# A minibinder against H-type thioredoxin from Entomobryomorpha

The starting design was a 69-residue minibinder that lay against its target, an H-type thioredoxin from Entomobryomorpha, mainly through its third helix. No experimental measurements were used, so the structures and binding effects alike are computational predictions.

Target: MPINVVYNRPHFDKQLEEAGGRLVVIEFTAQWCNASATSLKKVSDLAANNPDVAFIKIDAEKNRDVSDLYNVNALPTFVFLKAGVQVDRMDYSLPSELEQKVNKYK

Starting binder: GVEIDGIEFTEEIVELLRMIAKETDHEKRLKLAIKLIKLVGVKISPDDEDAIFNFVNKMIYKLRRLEEQ

Backbone model:
């Protein structure tokens, strides 16, 4: 299903390029990052229900070049891009807000 | 200790953050996270798992960034 897990800068850049004009949602996380069951289900459902949105998931600690580029200071952080430009972000996970922002920008 | 965002990273807080980061069982992680919130003194409802984890994850991230230096 359509969450694109990336693991280095070149792979990240390729996924951004392949997204084209679609909304991109970048989730910065880490292996130790805690998530409620509700948050995990919401992210999974949004990805499955919005195939025209590019969901990218990346480990912020293993990819400092990417996480520093987006000034990630908390996990999880969701960054919303359109045409390579950040249009919004969440420096936290709140399921209803994530859904609202996906619907707003898709 | 080190102080970040008005919270002192005492030995007790650091140890608890490390325990939470290593714990793989959801219920145990939540119990440890609630203990951390009470220890630090922030007002977050124990029923608000998203707020609890958002706070704890931020604290763990800050600790890990400090340890990288």
């Amino acid at each position: 299903m359509p969450i694109n897990v990336v693991y280095n800068r070149p792979h990240f850049d390729k996924q951004l390029e392949e997204a084209g004009g679609r909304l991109v949602v970048i989730e910065f996380t880490a292996q130790w990052c805690n998530a409620s069951a509700t948050s995990l289900k919401k992210v999974s459902d949004l990805a499955a229900n919005n195939p025209d949105v590019a969901f990218i998931k990346i480990d912020a600690e293993k990819n400092r070049d990417v996480s520093d580029l987006y000034n990630v200071n908390a996990l999880p952080t969701f960054v919303f891009l359109k045409a390579g430009v950040q249009v919004d972000r969440m420096d936290y996970s709140l399921p209803s807000e994530l859904e609202q922002k996906v619907n707003k920008y898709k | 200790g080190v102080e970040i965002d008005g919270i002192e990273f005492t030995e007790e807080i650091v140890e608890l953050l490390r325990m939470i980061a290593k714990e793989t069982d959801h219920e145990k992680r939540l119990k440890l996270a609630i203990k951390l919130i009470k220890l630090v003194g922030v007002k977050i409802s124990p029923d608000d798992e998203d707020a609890i984890f958002n706070f704890v994850n931020k604290m763990i991230y800050k600790l890990r960034r400090l340890e990288e230096q």

At one end of that helix, binder Asp50 hydrogen-bonded to target Ser36 and Ser39 and touched Pro95. Binder Phe53 covered target Asn34 through Ser36, while binder Asn54 met target Tyr92 and Ser93. Binder Asn57 hydrogen-bonded to target Asn34, as did Arg29 from the binder's second helix.

Target Trp32 was surrounded by binder Asn57, Ile60, Tyr61 and Arg64. That tyrosine also lay along the target loop from Val72 to Leu75, and binder Lys58 touched Ala74 in the same loop. At the far end, binder Arg64, Arg65 and Glu68 formed salt bridges with target Glu61, Asp68 and Arg64, respectively.

All mutations were made in the binder, each set on the running best, which was initially this design.

## Leu57, Arg58, Trp60 and Glu65

The first variant had leucine in place of Asn57, arginine in place of Lys58, tryptophan in place of Ile60 and glutamate in place of Arg65. Judged against the running best, its predicted hold was far looser, and no reliable pose emerged. Leucine cannot reproduce the side-chain hydrogen bonds to target Asn34, and tryptophan may have crowded target Trp32, though neither was tested alone.

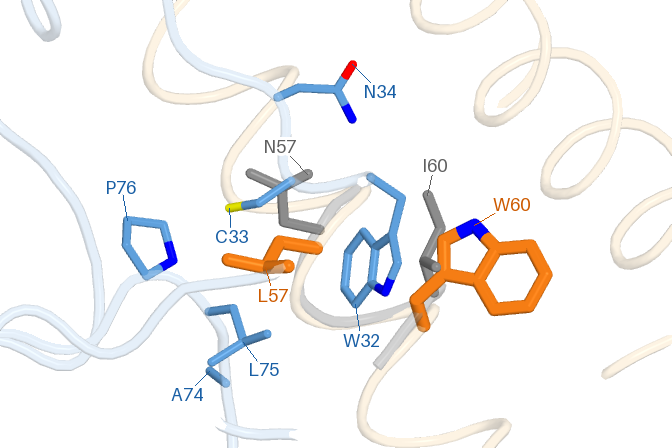
Leucine in place of Asn57 and tryptophan in place of Ile60, laid onto the earlier pose near target Trp32 and Asn34, with old side chains gray, new ones orange and target residues blue. In every panel, a dashed line is a polar contact in that particular model; the discussion ignores those that don't recur across predictions.

## Lys19 and Ala68

Lysine in place of Met19 and alanine in place of Glu68, when placed in the running best, shifted predicted binding unfavorably. Position 19 had no steady target contact either way. Alanine gave up the salt bridge to target Arg64, which may have outweighed removing a negative charge near target Glu61. The binder also lost contacts with target Val72 and Ala74.

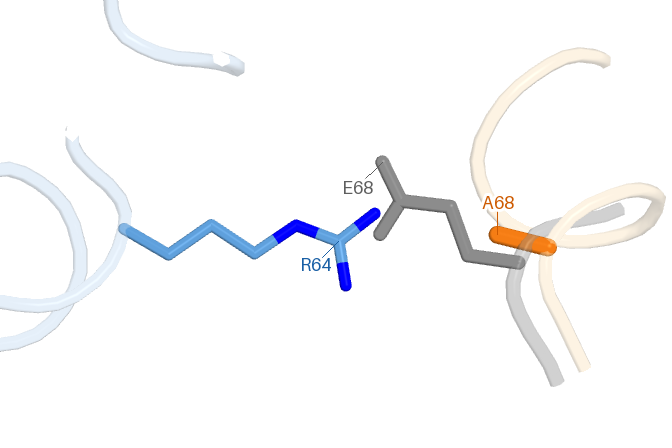
Alanine in place of Glu68, beside target Arg64.

## Ile21, His53, Ser61 and Gln68

Next came isoleucine in place of Ala21, histidine in place of Phe53, serine in place of Tyr61 and glutamine in place of Glu68. Honestly, this looked like a large step backward in predicted binding, with no convincing placement on the target. Serine is too small to span target Trp32 and the neighboring loop as tyrosine had, and glutamine cannot form a salt bridge. Both losses could have contributed.

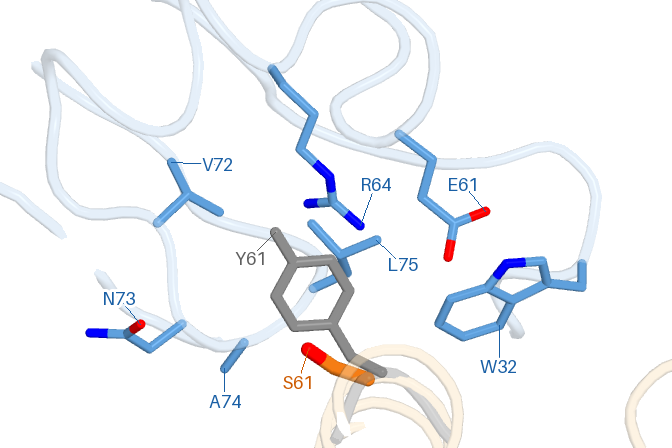
Serine in place of Tyr61, laid onto the earlier pose near target Trp32 and Val72 through Leu75.

## Tyr20, Asp54, Ser56 and Thr58

This variant combined tyrosine in place of Ile20, aspartate in place of Asn54, serine in place of Val56 and threonine in place of Lys58. The computed consequence was greatly weakened binding and an uncertain pose. Binder Asn54 had hydrogen-bonded to the backbone of target Ser93, and aspartate lacks its amide donor. Binder Ile20 and Val56 had only grazed the target, so their replacement may have disturbed the binder's own packing.

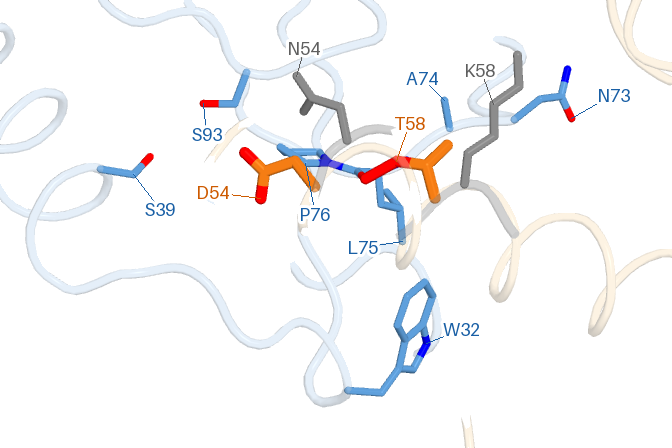
Aspartate in place of Asn54 and threonine in place of Lys58, near target Ser93 and Ala74.

## Trp54, Leu61, Trp65 and Trp68

Under leucine in place of Tyr61 and tryptophan in place of Asn54, Arg65 and Glu68, predicted affinity went down steeply. The complex could not be modelled with confidence. These mutations removed a flat ring from beside target Trp32 and put bulky rings where polar contacts had been, so added hydrophobic surface apparently did not compensate.

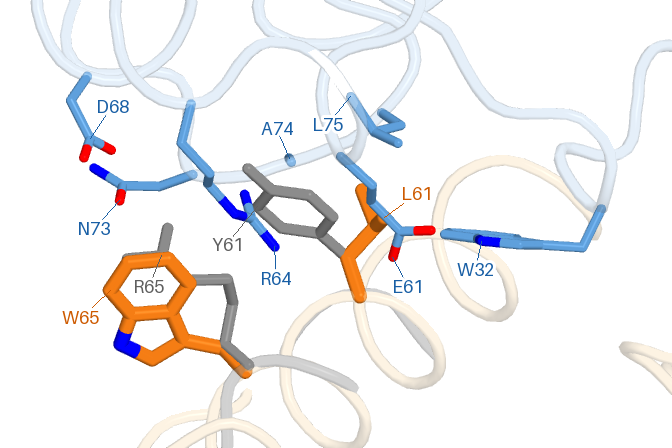
Leucine in place of Tyr61 and tryptophan in place of Arg65, laid onto the earlier pose near target Trp32, Arg64 and Asp68.

## Asn50, Ser58, Glu64 and Lys68

Introducing asparagine in place of Asp50, serine in place of Lys58, glutamate in place of Arg64 and lysine in place of Glu68 sharply decreased predicted affinity, leaving no dependable pose. In the original arrangement, binder Glu64 would face target Glu61 and binder Lys68 would face target Arg64. Turning both salt bridges into repulsions is a plausible cause.

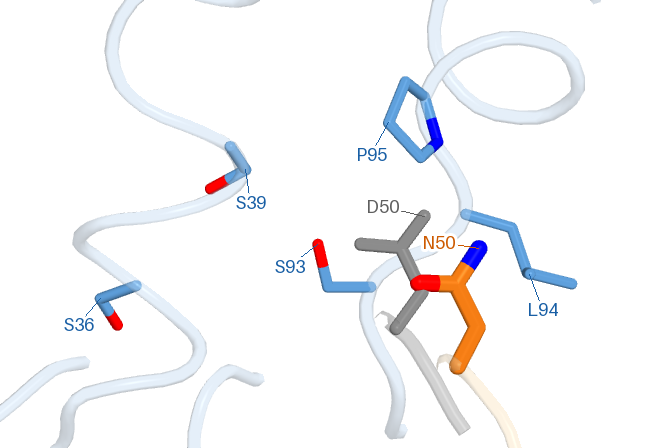
Asparagine in place of Asp50, near target Ser36, Ser39 and Pro95.

## Thr20 and His50

With threonine in place of Ile20 and histidine in place of Asp50, the modelled hold was neither firmer nor looser than that of the running best. Histidine dropped the hydrogen bonds to target Ser36 and Ser39 but lay against Leu94 as well as Pro95, perhaps a fair trade. Threonine made no steady target contact, and binder Phe53 lost touch with target Ala35 and Ser36.

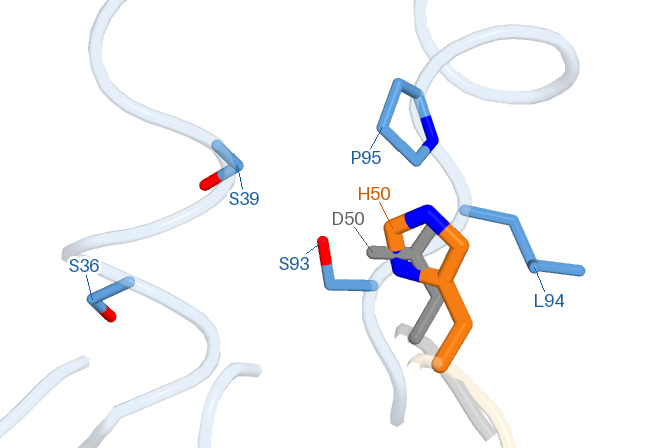
Histidine in place of Asp50, near target Ser36, Ser39, Leu94 and Pro95.

## Tyr29 and Trp65

Tyrosine in place of Arg29 and tryptophan in place of Arg65 left predicted binding about where it was. Tyrosine rested against target Asn34 without arginine's hydrogen bonds, and tryptophan found no steady partner. Binder Arg65 had paired with target Asp68 but also sat near the like-charged target Arg64, so its net contribution may have been small.

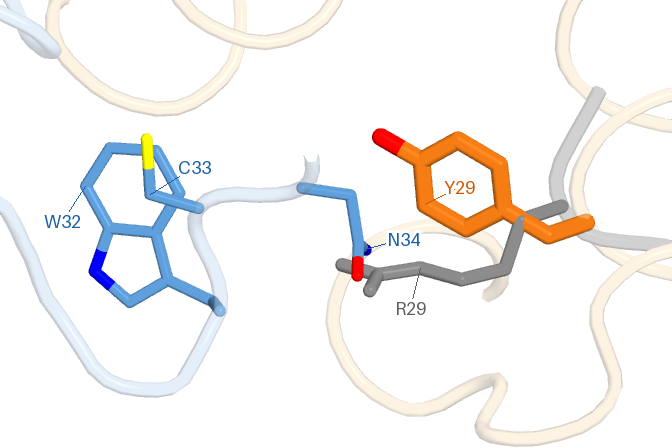
Tyrosine in place of Arg29, beside target Trp32, Cys33 and Asn34.

## Tyr53 and Ala61

The variant with tyrosine in place of Phe53 and alanine in place of Tyr61 looked like a major step backward in the predictions, and its placement was unresolved. Alanine removed the ring between target Trp32 and the Val72 to Leu75 loop. Together with the serine and leucine variants, this suggested a need for an aromatic there, although the new hydroxyl at binder position 53 could also have hurt.

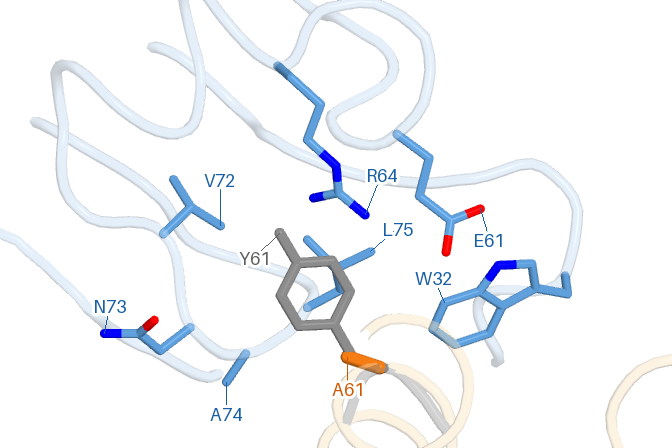
Alanine in place of Tyr61, laid onto the earlier pose near target Trp32 and Val72 through Leu75.

## Gln53 and Asp57

With glutamine in place of Phe53 and aspartate in place of Asn57, the predicted consequence was weakened binding. Glutamine hydrogen-bonded to target Asn34 but no longer covered Ser36. Aspartate accepted hydrogen bonds from the backbone of target Asn34 and Ala35 but lost the Asn34 side chain. Binder Arg29 and Asp50 also lost hydrogen bonds, so the new polar contacts seem not to have replaced the old network.

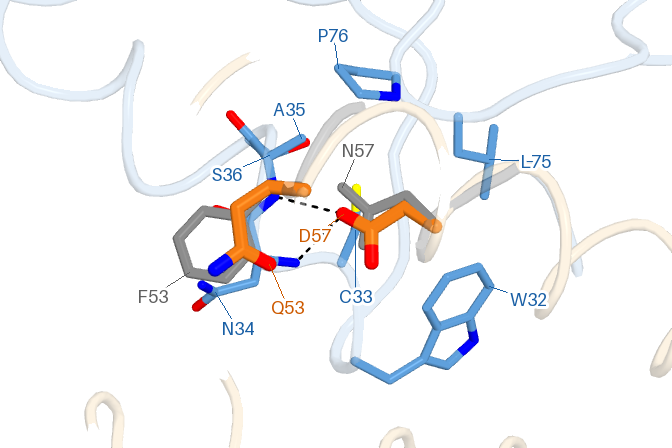
Aspartate in place of Asn57 and glutamine in place of Phe53, against target Trp32 through Ser36.

## Gly21, Leu57, Met58 and Met64

Under glycine in place of Ala21, leucine in place of Asn57 and methionine in place of both Lys58 and Arg64, expected affinity fell a long way. No trustworthy pose was found. Nonpolar side chains could supply neither the hydrogen bonds to target Asn34 nor the salt bridge to target Glu61, which probably mattered.

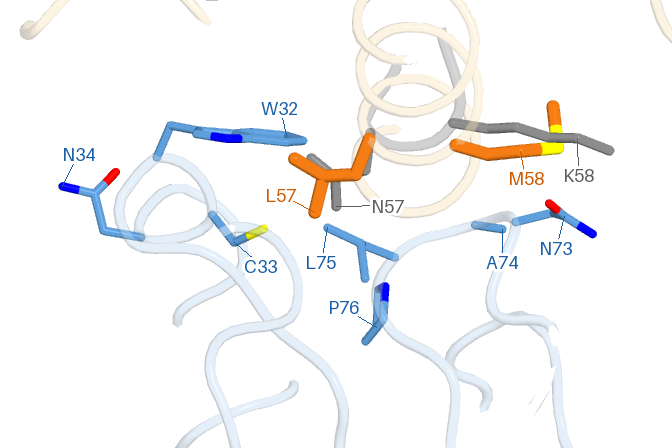
Leucine in place of Asn57 and methionine in place of Lys58, near target Trp32, Asn34 and Ala74.

## Ser26 and Phe61

Introducing serine in place of His26 and phenylalanine in place of Tyr61 increased predicted affinity, and this variant became the running best. Phenylalanine kept the packing against target Trp32, Asn73, Ala74 and Leu75 while shedding the hydrogen bonds to target Arg64 and the Val72 backbone. Serine gave up a faint contact with target Ala35.

The lost contacts do not explain the gain. A partly buried hydroxyl must give up water, and tyrosine's hydrogen bonds may not have repaid that cost. Binder Glu68 was also no longer close to target Glu61, possibly easing a repulsion.

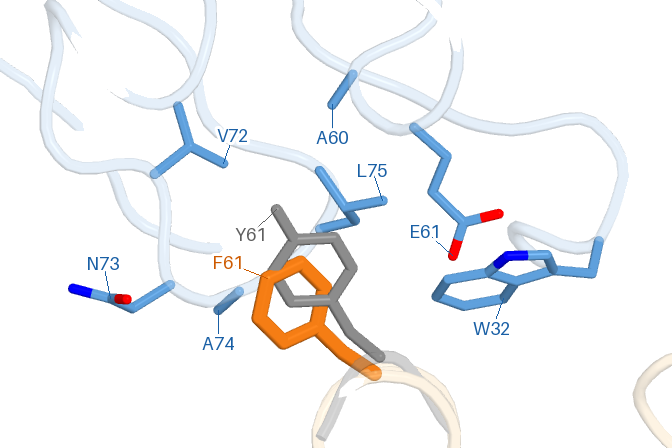
Phenylalanine in place of Tyr61, between target Trp32 and Asn73 through Leu75.

## Val21 and Asn29

Judged against the new running best, valine in place of Ala21 with asparagine in place of Arg29 gave much the same predicted hold. Valine packed against target Trp32, which alanine had only brushed. Asparagine kept a hydrogen bond to target Asn34 but lost arginine's packing there, so the effects may have cancelled.

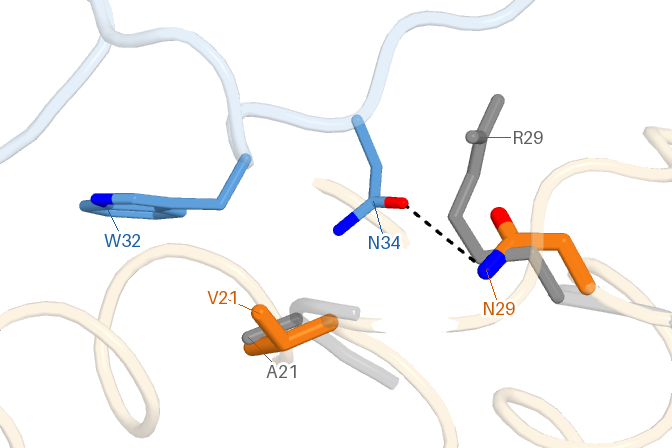
Asparagine in place of Arg29 and valine in place of Ala21, near target Asn34 and Trp32.

## Gly20, Gly21, Asn50 and His65

Glycine in place of both Ile20 and Ala21, asparagine in place of Asp50 and histidine in place of Arg65 together shifted computed binding unfavorably. Asparagine kept the hydrogen bond to target Ser36 but not Ser39, and histidine had no steady contact. Binder Arg29 moved from target Asn34 to the backbone of Gln31 and Cys33. Adjacent glycines tend to destabilize helices and may have loosened the binder's first one.

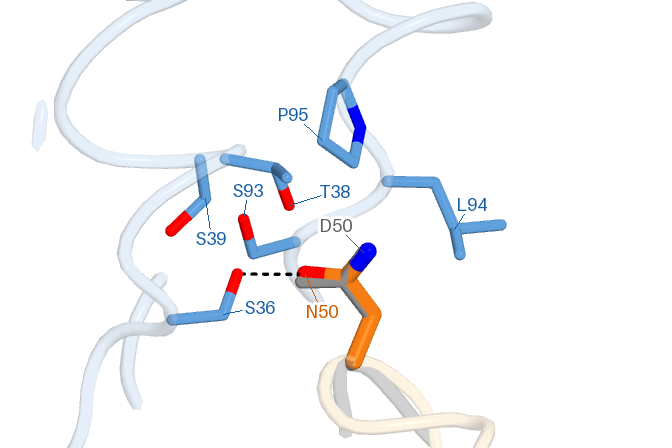
Asparagine in place of Asp50, near target Ser36, Ser39 and Pro95.

## Pro2, Met20, Val21 and Arg51

This variant carried proline in place of Val2, methionine in place of Ile20, valine in place of Ala21 and arginine in place of Ala51. It looked like an improvement in predicted binding and became the running best. Valine again packed against target Trp32, and arginine's long side chain reached target Leu94. Methionine only skimmed target Asn34, and proline made no steady contact. Broader packing may explain the gain, but valine had brought no net benefit alongside binder Asn29, and no mutation was isolated.

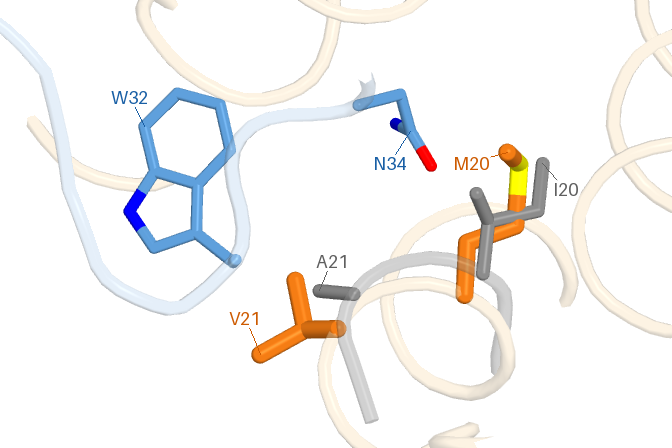
Valine in place of Ala21 and methionine in place of Ile20, near target Trp32 and Asn34.

## Val7, Ile20, Tyr59 and Tyr61

With valine in place of Ile7, isoleucine in place of Met20 and tyrosine in place of both Met59 and Phe61, the modelled consequence was weakened binding. Binder Tyr61 recovered its hydrogen bonds to target Arg64 and the Val72 backbone, while binder Glu68 again lay near target Glu61. This fitted a preference for phenylalanine, although positions 7 and 59, which had no steady target contact, could have acted through the binder's fold.

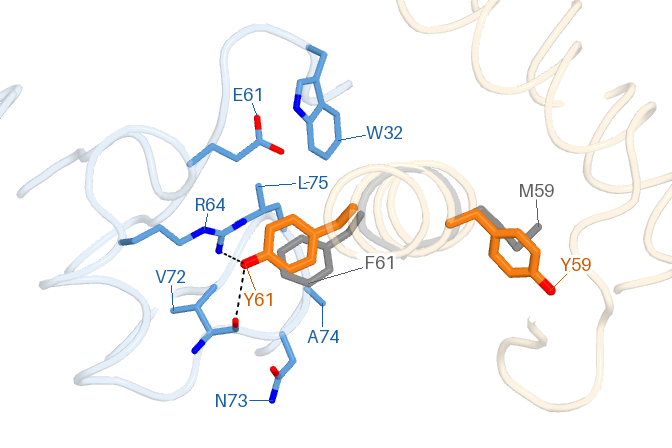
Tyrosine in place of Phe61 and Met59, with target Trp32, Arg64 and Val72 through Leu75.

## What this target wants from a binder

The best design overall carried forward Ser26 and Phe61, followed by Pro2, Met20, Val21 and Arg51. It had a confidently modelled interface and was predicted to bind better than the start.

Final binder: GPEIDGIEFTEEIVELLRMMVKETDSEKRLKLAIKLIKLVGVKISPDDEDRIFNFVNKMIFKLRRLEEQ

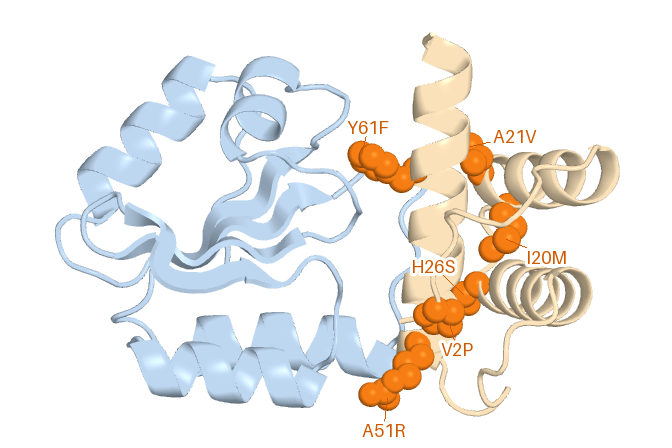
The final complex, with the target pale blue, the binder pale orange and side chains that differ from the start shown as orange spheres.

The predictions favor a third helix that packs around target Trp32, using an aromatic at binder position 61, probably phenylalanine, flanked by Ile60 and Arg64. They also favor binder Asn57 for its hydrogen bonds to target Asn34, Phe53 over target Asn34 through Ser36, and Asn54 against target Tyr92 and Ser93. Binder Arg64 and Glu68 supply complementary charges for target Glu61 and Arg64.

At the rim, binder Val21 and Arg51 add packing against target Trp32 and Leu94, while binder positions 29, 50 and 65 tolerated some substitution. Because mutations always came in groups, each of these preferences is an inference. The predictions argue against a nonaromatic residue at binder position 61, leucine at 57, removing or reversing the charges at 64 and 68, and paired glycines in the first helix.